The binder covered a surface made mostly of β-strands and their neighbouring loops, where acidic and basic side chains lay among tyrosines. That surface belonged to a PepSY domain-containing protein from Rhodospirillales, and the sequence used may represent just one domain of it. All structures and binding outcomes here were predicted by a computational model, and none was measured in an assay.

Target sequence: MRHLSSLALGLATLLAAGSAFASDDLCTGTGPTKTEAEVRALYEGQGYKIRKFETDDGCYEIKGTDAAGKKVEVYINPWTGEAVKTKTYN

The starting design was a helical minibinder of 85 residues: MSLEDFREELEQLKEKAERARAKFERRASKATPEQRERFYSALNFHIGIIDYYLENGILPEDPEAMLRSLKSMLEYLKELVRSVP

Here is the predicted structure of the unmutated complex.
């Protein structure tokens, strides 16, 4: 006389305690970024002359001149290499 | 550093401070009264310095030192934003 043990199926609820970080950065993305060297080559190949290269708000930031010789600041998405914002000063 | 270059750096720093403000405001309901006071006091001081130079069109004696100080203040604003859950 022994009771058959019922296997209790435990419901494993994975609470994804979401560190749901909605990124507040100007530039966002997933996966590998392009390197500074790759981005320099891309923009210099378009005729940009890069005086400064910086990173902030998730973006690459270049300061220099564009192909027309206009003074610019370009905010570049590191994942795509595309400009998300350009300020021109000439 | 030219006056024009200094003004351009100030305008960029002002834009970044405005983004920090927007980030803080999205979290502001979760901030204590002390955290809100600290953030807006620091923000107003930071913007006040920038606007003083932009409005008067002047170059400080050491513009690069001024920019370093303003960048430190901006990093402090960003730290205050991060301190709110």

A script chose the mutations and applied each trial to the baseline, the best design up to that point. Mutations always refer to the binder. The starting design, which served as the first baseline, could not be placed on the target with confidence.

Trial 1 made K78Y in helix 3, exchanging a lysine with no reliable contacts for an uncharged aromatic residue. The variant came out behind in the prediction. Its placement was still uncertain, so contacts could not explain the drop.

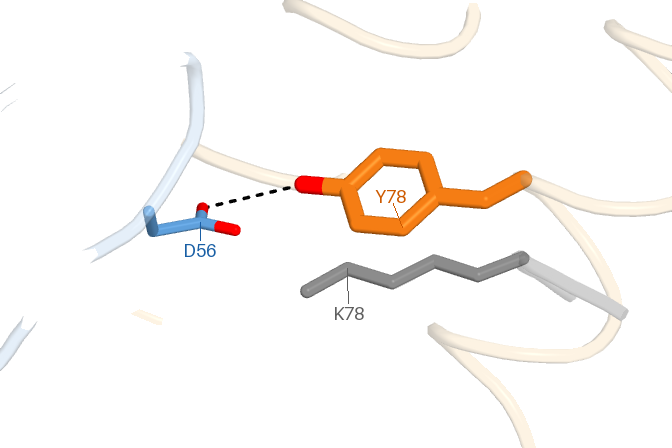
K78Y near target D56, with the old side chain in gray, the new one in orange and target residues in blue. The close-ups each come from a single predicted structure, whose polar contacts are dashed; the text counts only contacts that most of the models share.

Trial 2 introduced R19Q, removing a positive charge from helix 1 at a position with no established partner. This ranked lower. The glutamine had no dependable contacts either, and the cause remained unclear.

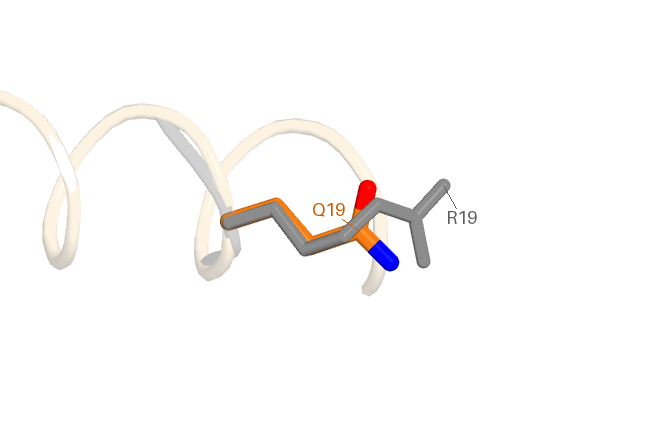
R19Q, with the old binder superposed on the new pose and no target residue near enough to draw.

In trial 3, E8R+Q12K put basic side chains on successive turns of helix 1, where neither original residue had known contacts. The pair was inferior by the score. No trustworthy complex emerged, and the effects of the two mutations could not be separated.

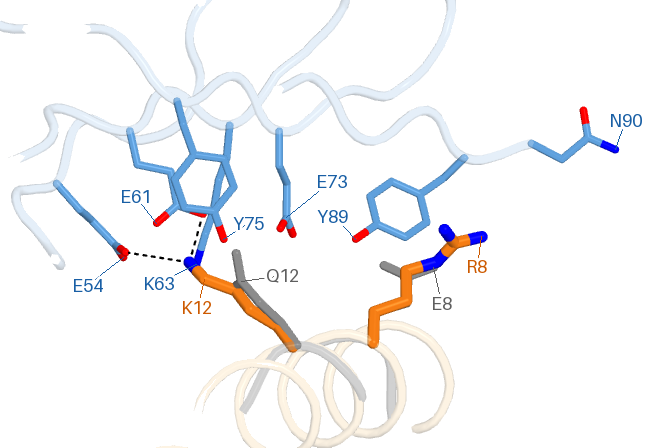
E8R+Q12K, with the old binder superposed on the new pose, near target E54, E61, K63, E73, Y75 and Y89.

Trial 4 combined Q12R+K23M, adding a positive charge early in helix 1 and removing one further along, again at positions without assigned partners. The combination was predicted to be damaging. The binder still lacked a settled position, which left no structural explanation.

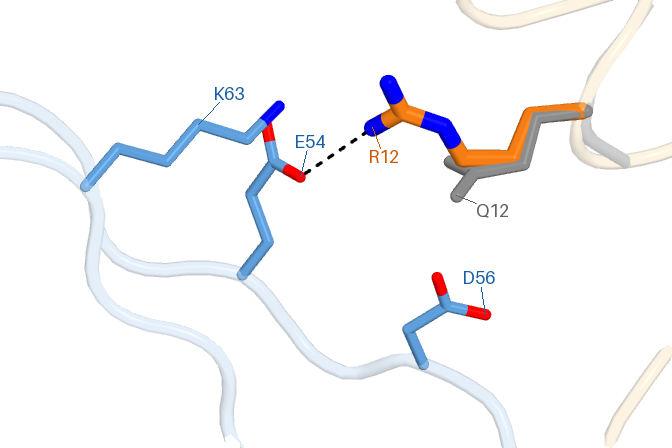
Q12R, with the old binder superposed on the new pose, near target E54, D56 and K63.

Trial 5, E9K+R19F, reversed one charge in helix 1 and replaced another with an aromatic ring. Neither old residue had a contact that could be trusted. The variant ranked below the starting design, and its equally uncertain placement gave no clue why.

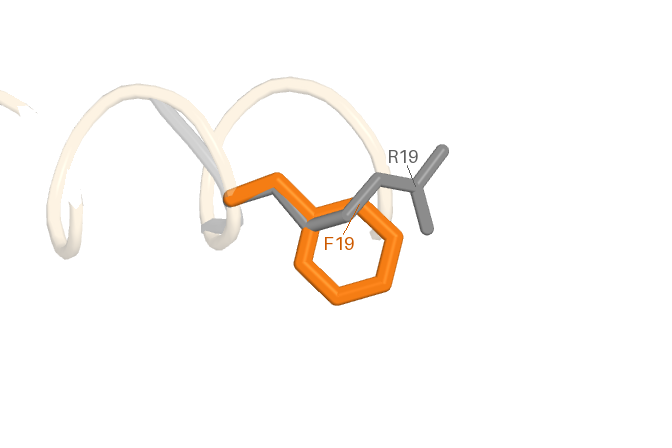
R19F, with the old binder superposed on the new pose and no target residue within drawing range.

Trial 6 shortened two helix 1 side chains with E8D+Q12S, keeping the first acidic and the second polar. Their partners in the baseline were unknown. This variant came out ahead in the prediction and became the baseline. The binder now had a defined position: its D8 formed a salt bridge with target K71 and rested against target Y89, while its S12 hydrogen-bonded to target E73. Shorter side chains may have let the helix lie closer to the strands, although neither mutation could be credited alone.

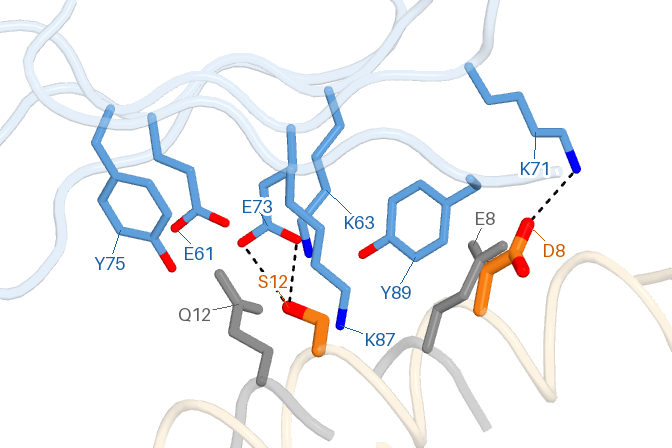
E8D+Q12S among target E61, K63, K71, E73, Y75, K87 and Y89.

Trial 7 tested E15M in helix 1. The glutamate had formed salt bridges with target K85 and K87 and lain against the latter. The mutation was predicted to be tolerated, with about the same rank, and was not kept. Methionine made nonpolar contact with target Y75, K85 and K87, and binder K16 gained a salt bridge to target E73. These contacts plausibly offset the lost charge pairs, since lysine offers a hydrocarbon stem as well as a charged tip.

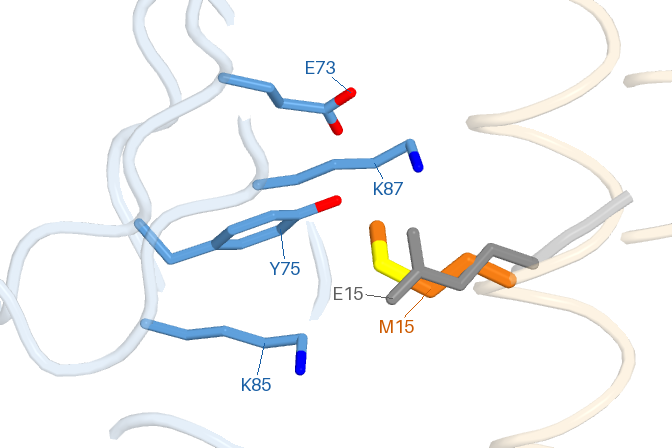
E15M beside target E73, Y75, K85 and K87.

Trial 8 replaced two binder lysines with hydrophobic residues, K16M+K71F. K16 in helix 1 had touched target D56 and paired with both D56 and E61, despite the like charge of target K63 nearby. Binder K71 in helix 3 had paired with target E54. The variant fell far behind in the prediction, and the model could no longer place it reliably. Leaving this acidic patch without its countercharges was a likely cause, though the share of each mutation was unknown.

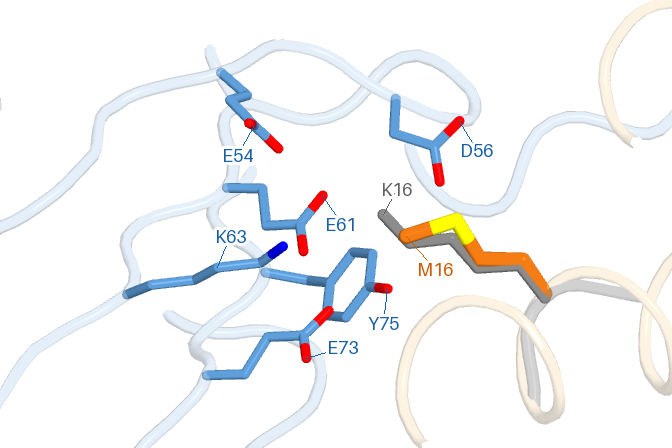
K16M, superposed on the earlier design's pose, near target E54, D56, E61, K63, E73 and Y75.

Trial 9 swapped basic residues in helix 1 with K16R+R27K. Binder K16 had bridged to target D56 and E61, and binder R27 to the target's loop residue D24. The result was inferior by the score, and confidence in the complex was lost. Both charges had been preserved, so shape or reach probably mattered. The bulkier arginine may have fitted poorly beside target K63, but that mutation was not tested alone.

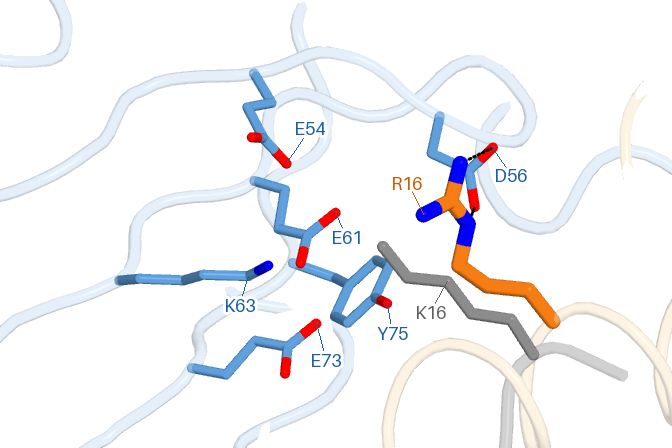
K16R near target E54, D56, E61, K63, E73 and Y75.

Trial 10 made S12K+G48S. The serine had hydrogen-bonded to target E73, while the glycine in helix 2 had no persistent contact with the target. The pair was predicted to be severely damaging, and no reliable binding geometry remained. Lysine could in principle pair with a glutamate, but it may have been too long for this site. The added side chain at position 48 might also have disturbed the binder's own fold.

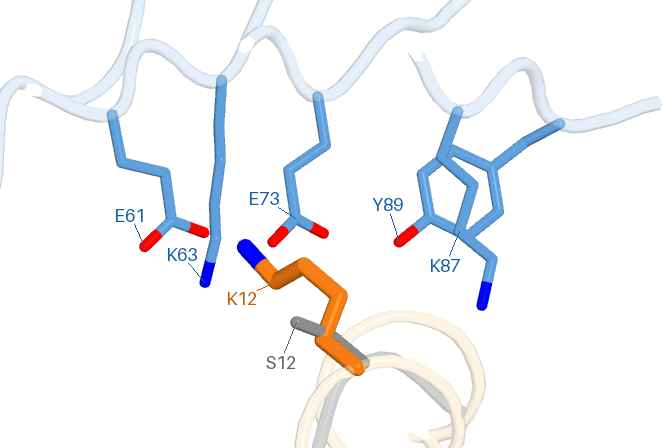
S12K, superposed on the earlier design's pose, near target E61, K63, E73, K87 and Y89.

In trial 11, E4Q+R27N neutralized a charge toward each end of helix 1. Binder E4 had only grazed target K71 and N90, and binder R27 had formed a salt bridge with target D24. The variant came out about level in the prediction, so the baseline stayed. Q4 made no lasting contact, N27 just brushed D24, and binder D8 gained packing against target K71. Both positions seemed peripheral, perhaps in part because binder R26 offered D24 another countercharge.

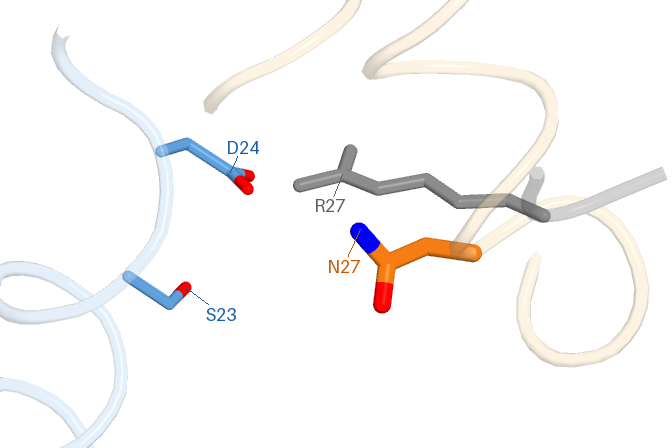
R27N next to target S23 and D24.

Trial 12 combined S12A+R26H in helix 1. It removed the hydroxyl that had bonded to target E73 and an arginine that had paired with target D24. The design ranked lower, and its position on the target became uncertain. Alanine cannot make the serine's hydrogen bond, and histidine is shorter than arginine and mostly neutral, so either loss could have been responsible.

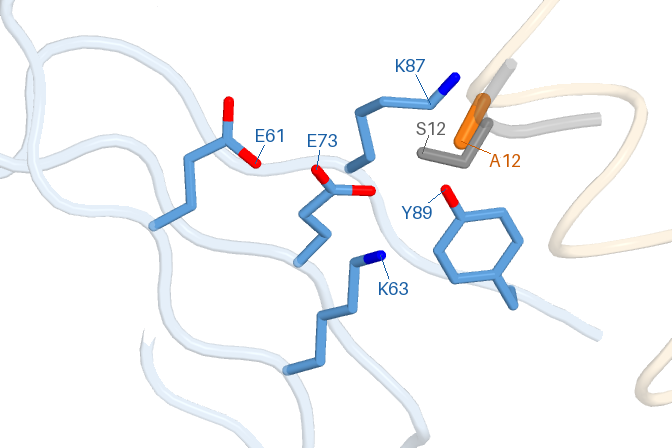
S12A near target E61, K63, E73, K87 and Y89.

Trial 13 changed adjacent helix 1 acids with D8R+E9Y. Binder D8 had paired with target K71 and leaned on Y89, while binder E9 had bridged to target K52 and K63. The variant was far inferior by the score and could not be docked with confidence. The likely reason was that two larger side chains, one of them positive, now faced a cluster of lysines that the acids had complemented.

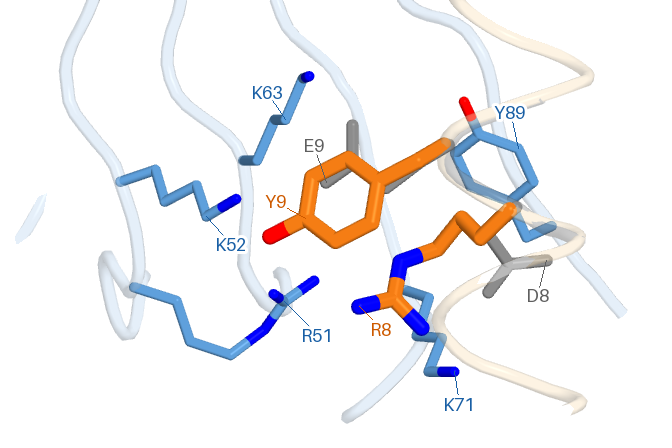
D8R+E9Y, superposed on the earlier design's pose, near target R51, K52, K63, K71 and Y89.

Trial 14 made the single mutation S12R, replacing the hydrogen-bond partner of target E73. It came out behind in the prediction, again without a dependable complex. Here the loss could be assigned to position 12 itself. Glutamine, lysine and arginine had each appeared there only in poorly placed designs, suggesting little room for a long side chain. A positive one may also have been repelled by target K63 and K87.

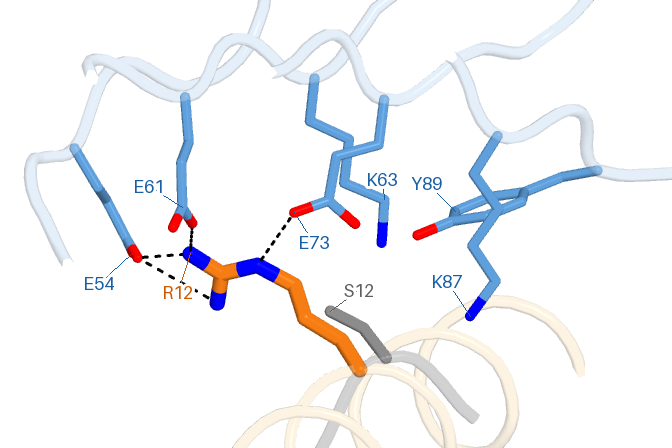
S12R among target E54, E61, K63, E73, K87 and Y89.

Trial 15 used E9D to shorten the helix 1 acid that had paired with target K52 and K63. The mutation was predicted to be advantageous and entered the baseline. Aspartate kept both salt bridges and added one to target R51. Binder D5 switched from target K71 to R51, which it both touched and paired with, and binder E64 in helix 3 gained a bridge to target K52. The shorter acid appeared to seat the binder better against this basic patch.

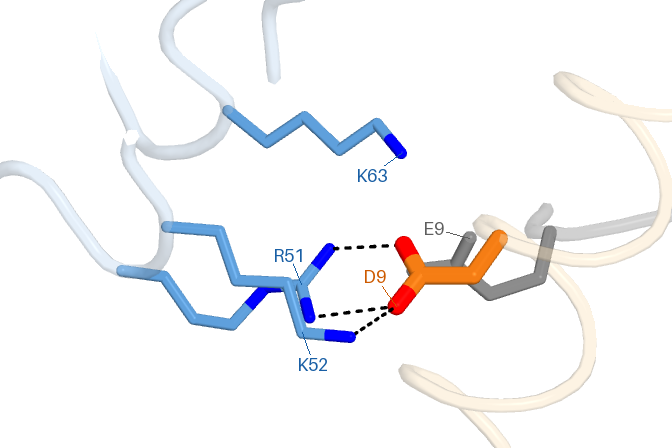
E9D facing target R51, K52 and K63.

Trial 16 introduced K23R in helix 1, where lysine had lain against target D24 and hydrogen-bonded to its backbone. The variant ranked higher and was carried forward. Arginine retained those contacts and added a salt bridge to target D57. Its longer reach and broad guanidinium group probably allowed it to engage both acidic loops at once.

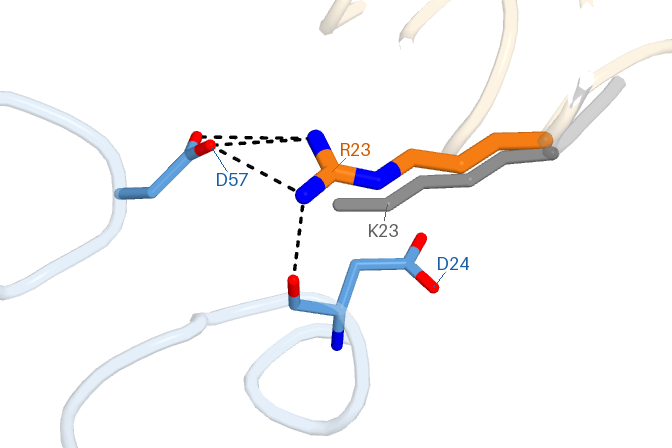
K23R with target D24 and D57.

Trial 17 made D9E+E75K. Binder D9 had paired with target R51, K52 and K63, while E75 in helix 3 had sat near the like charge of target D56. The variant came out far behind in the prediction. E9 kept K52 and K63 but lost R51, and K75 found no stable partner. Binder D5 returned from target R51 to K71, and binder E64 lost its bridge to K52. New contacts from binder E15 to target K85 and from binder K16 to target Y75 did not compensate. Undoing the gains of trial 15 probably explained part of the drop. E75K may have added to it despite removing an apparent repulsion, but the contacts did not show how.

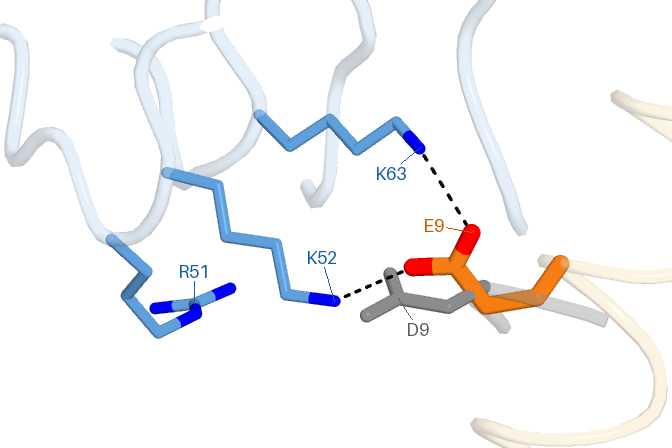
D9E facing target R51, K52 and K63.

Trial 18 combined D8I+H46F. The helix 1 aspartate had paired with target K71 and touched Y89, while the helix 2 histidine had no regular contact with the target. The variant was superior by the score and became the baseline. Isoleucine lay against target K71 and Y89, and F46 stayed out of the interface. Binder D5 gained a salt bridge to target K71 and binder E15 one to K85, while binder K16 lost one to E73. Isoleucine may have suited the lysine stem and tyrosine ring while D5 took over the charge pairing. F46 could also have helped within the binder's fold, so the credit could not be divided.

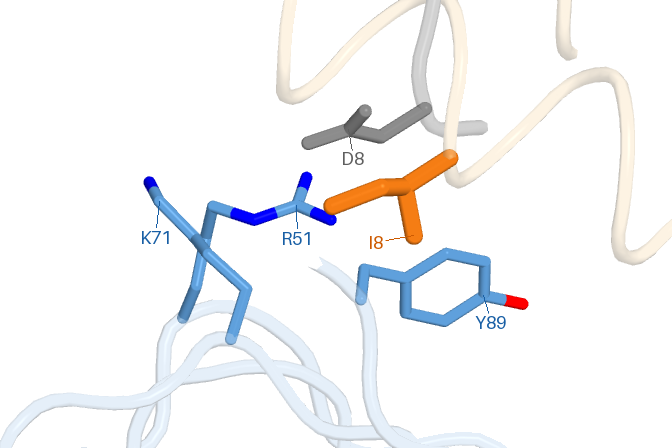
D8I near target R51, K71 and Y89.

The design from trial 18 was the best overall. It carried E8I+E9D+Q12S+K23R+H46F relative to the start, ranked far higher, and had a confidently predicted interface.

Final sequence: MSLEDFRIDLESLKEKAERARARFERRASKATPEQRERFYSALNFFIGIIDYYLENGILPEDPEAMLRSLKSMLEYLKELVRSVP

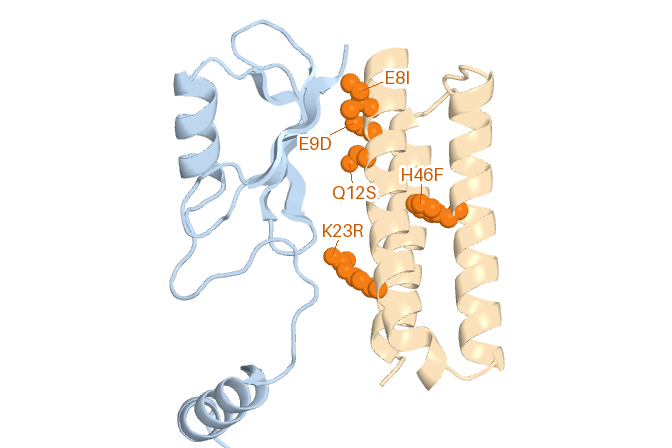
The final complex, with the target in pale blue, the binder in pale orange and side chains that differ from the start as orange spheres.

The predictions favored a binder whose first helix was acidic near its beginning and basic further along. Aspartates at binder positions 5 and 9 served the target's basic patch of R51, K52, K63 and K71, with aspartate preferred over glutamate at 9. Position 8 accepted aspartate or isoleucine against target K71 and Y89, and position 12 did best with a small serine bonding to target E73. Position 15 took either glutamate or methionine beside target K85 and K87. On the acidic side, binder K16 paired with target E61, R19 with D56 and D57, R23 with D57 and the D24 backbone, and R26 and R27 with D24. Arginine was favored over lysine at 23, whereas the charges at 4 and 27 appeared dispensable. Helix 3 supported this arrangement through binder E64, K71 and K78, which paired with target K52, E54 and the D56/D57 loop, respectively.

The clearest thing to avoid was a long, basic side chain at binder position 12. The predictions also disfavored removing the positive charge at 19 or 78, although those single mutations were tested only before the binder had a reliable position. Combined mutations gave less specific warnings against arginine at 8, lysine or tyrosine at 9, and replacing the binder's lysines at 16 and 71.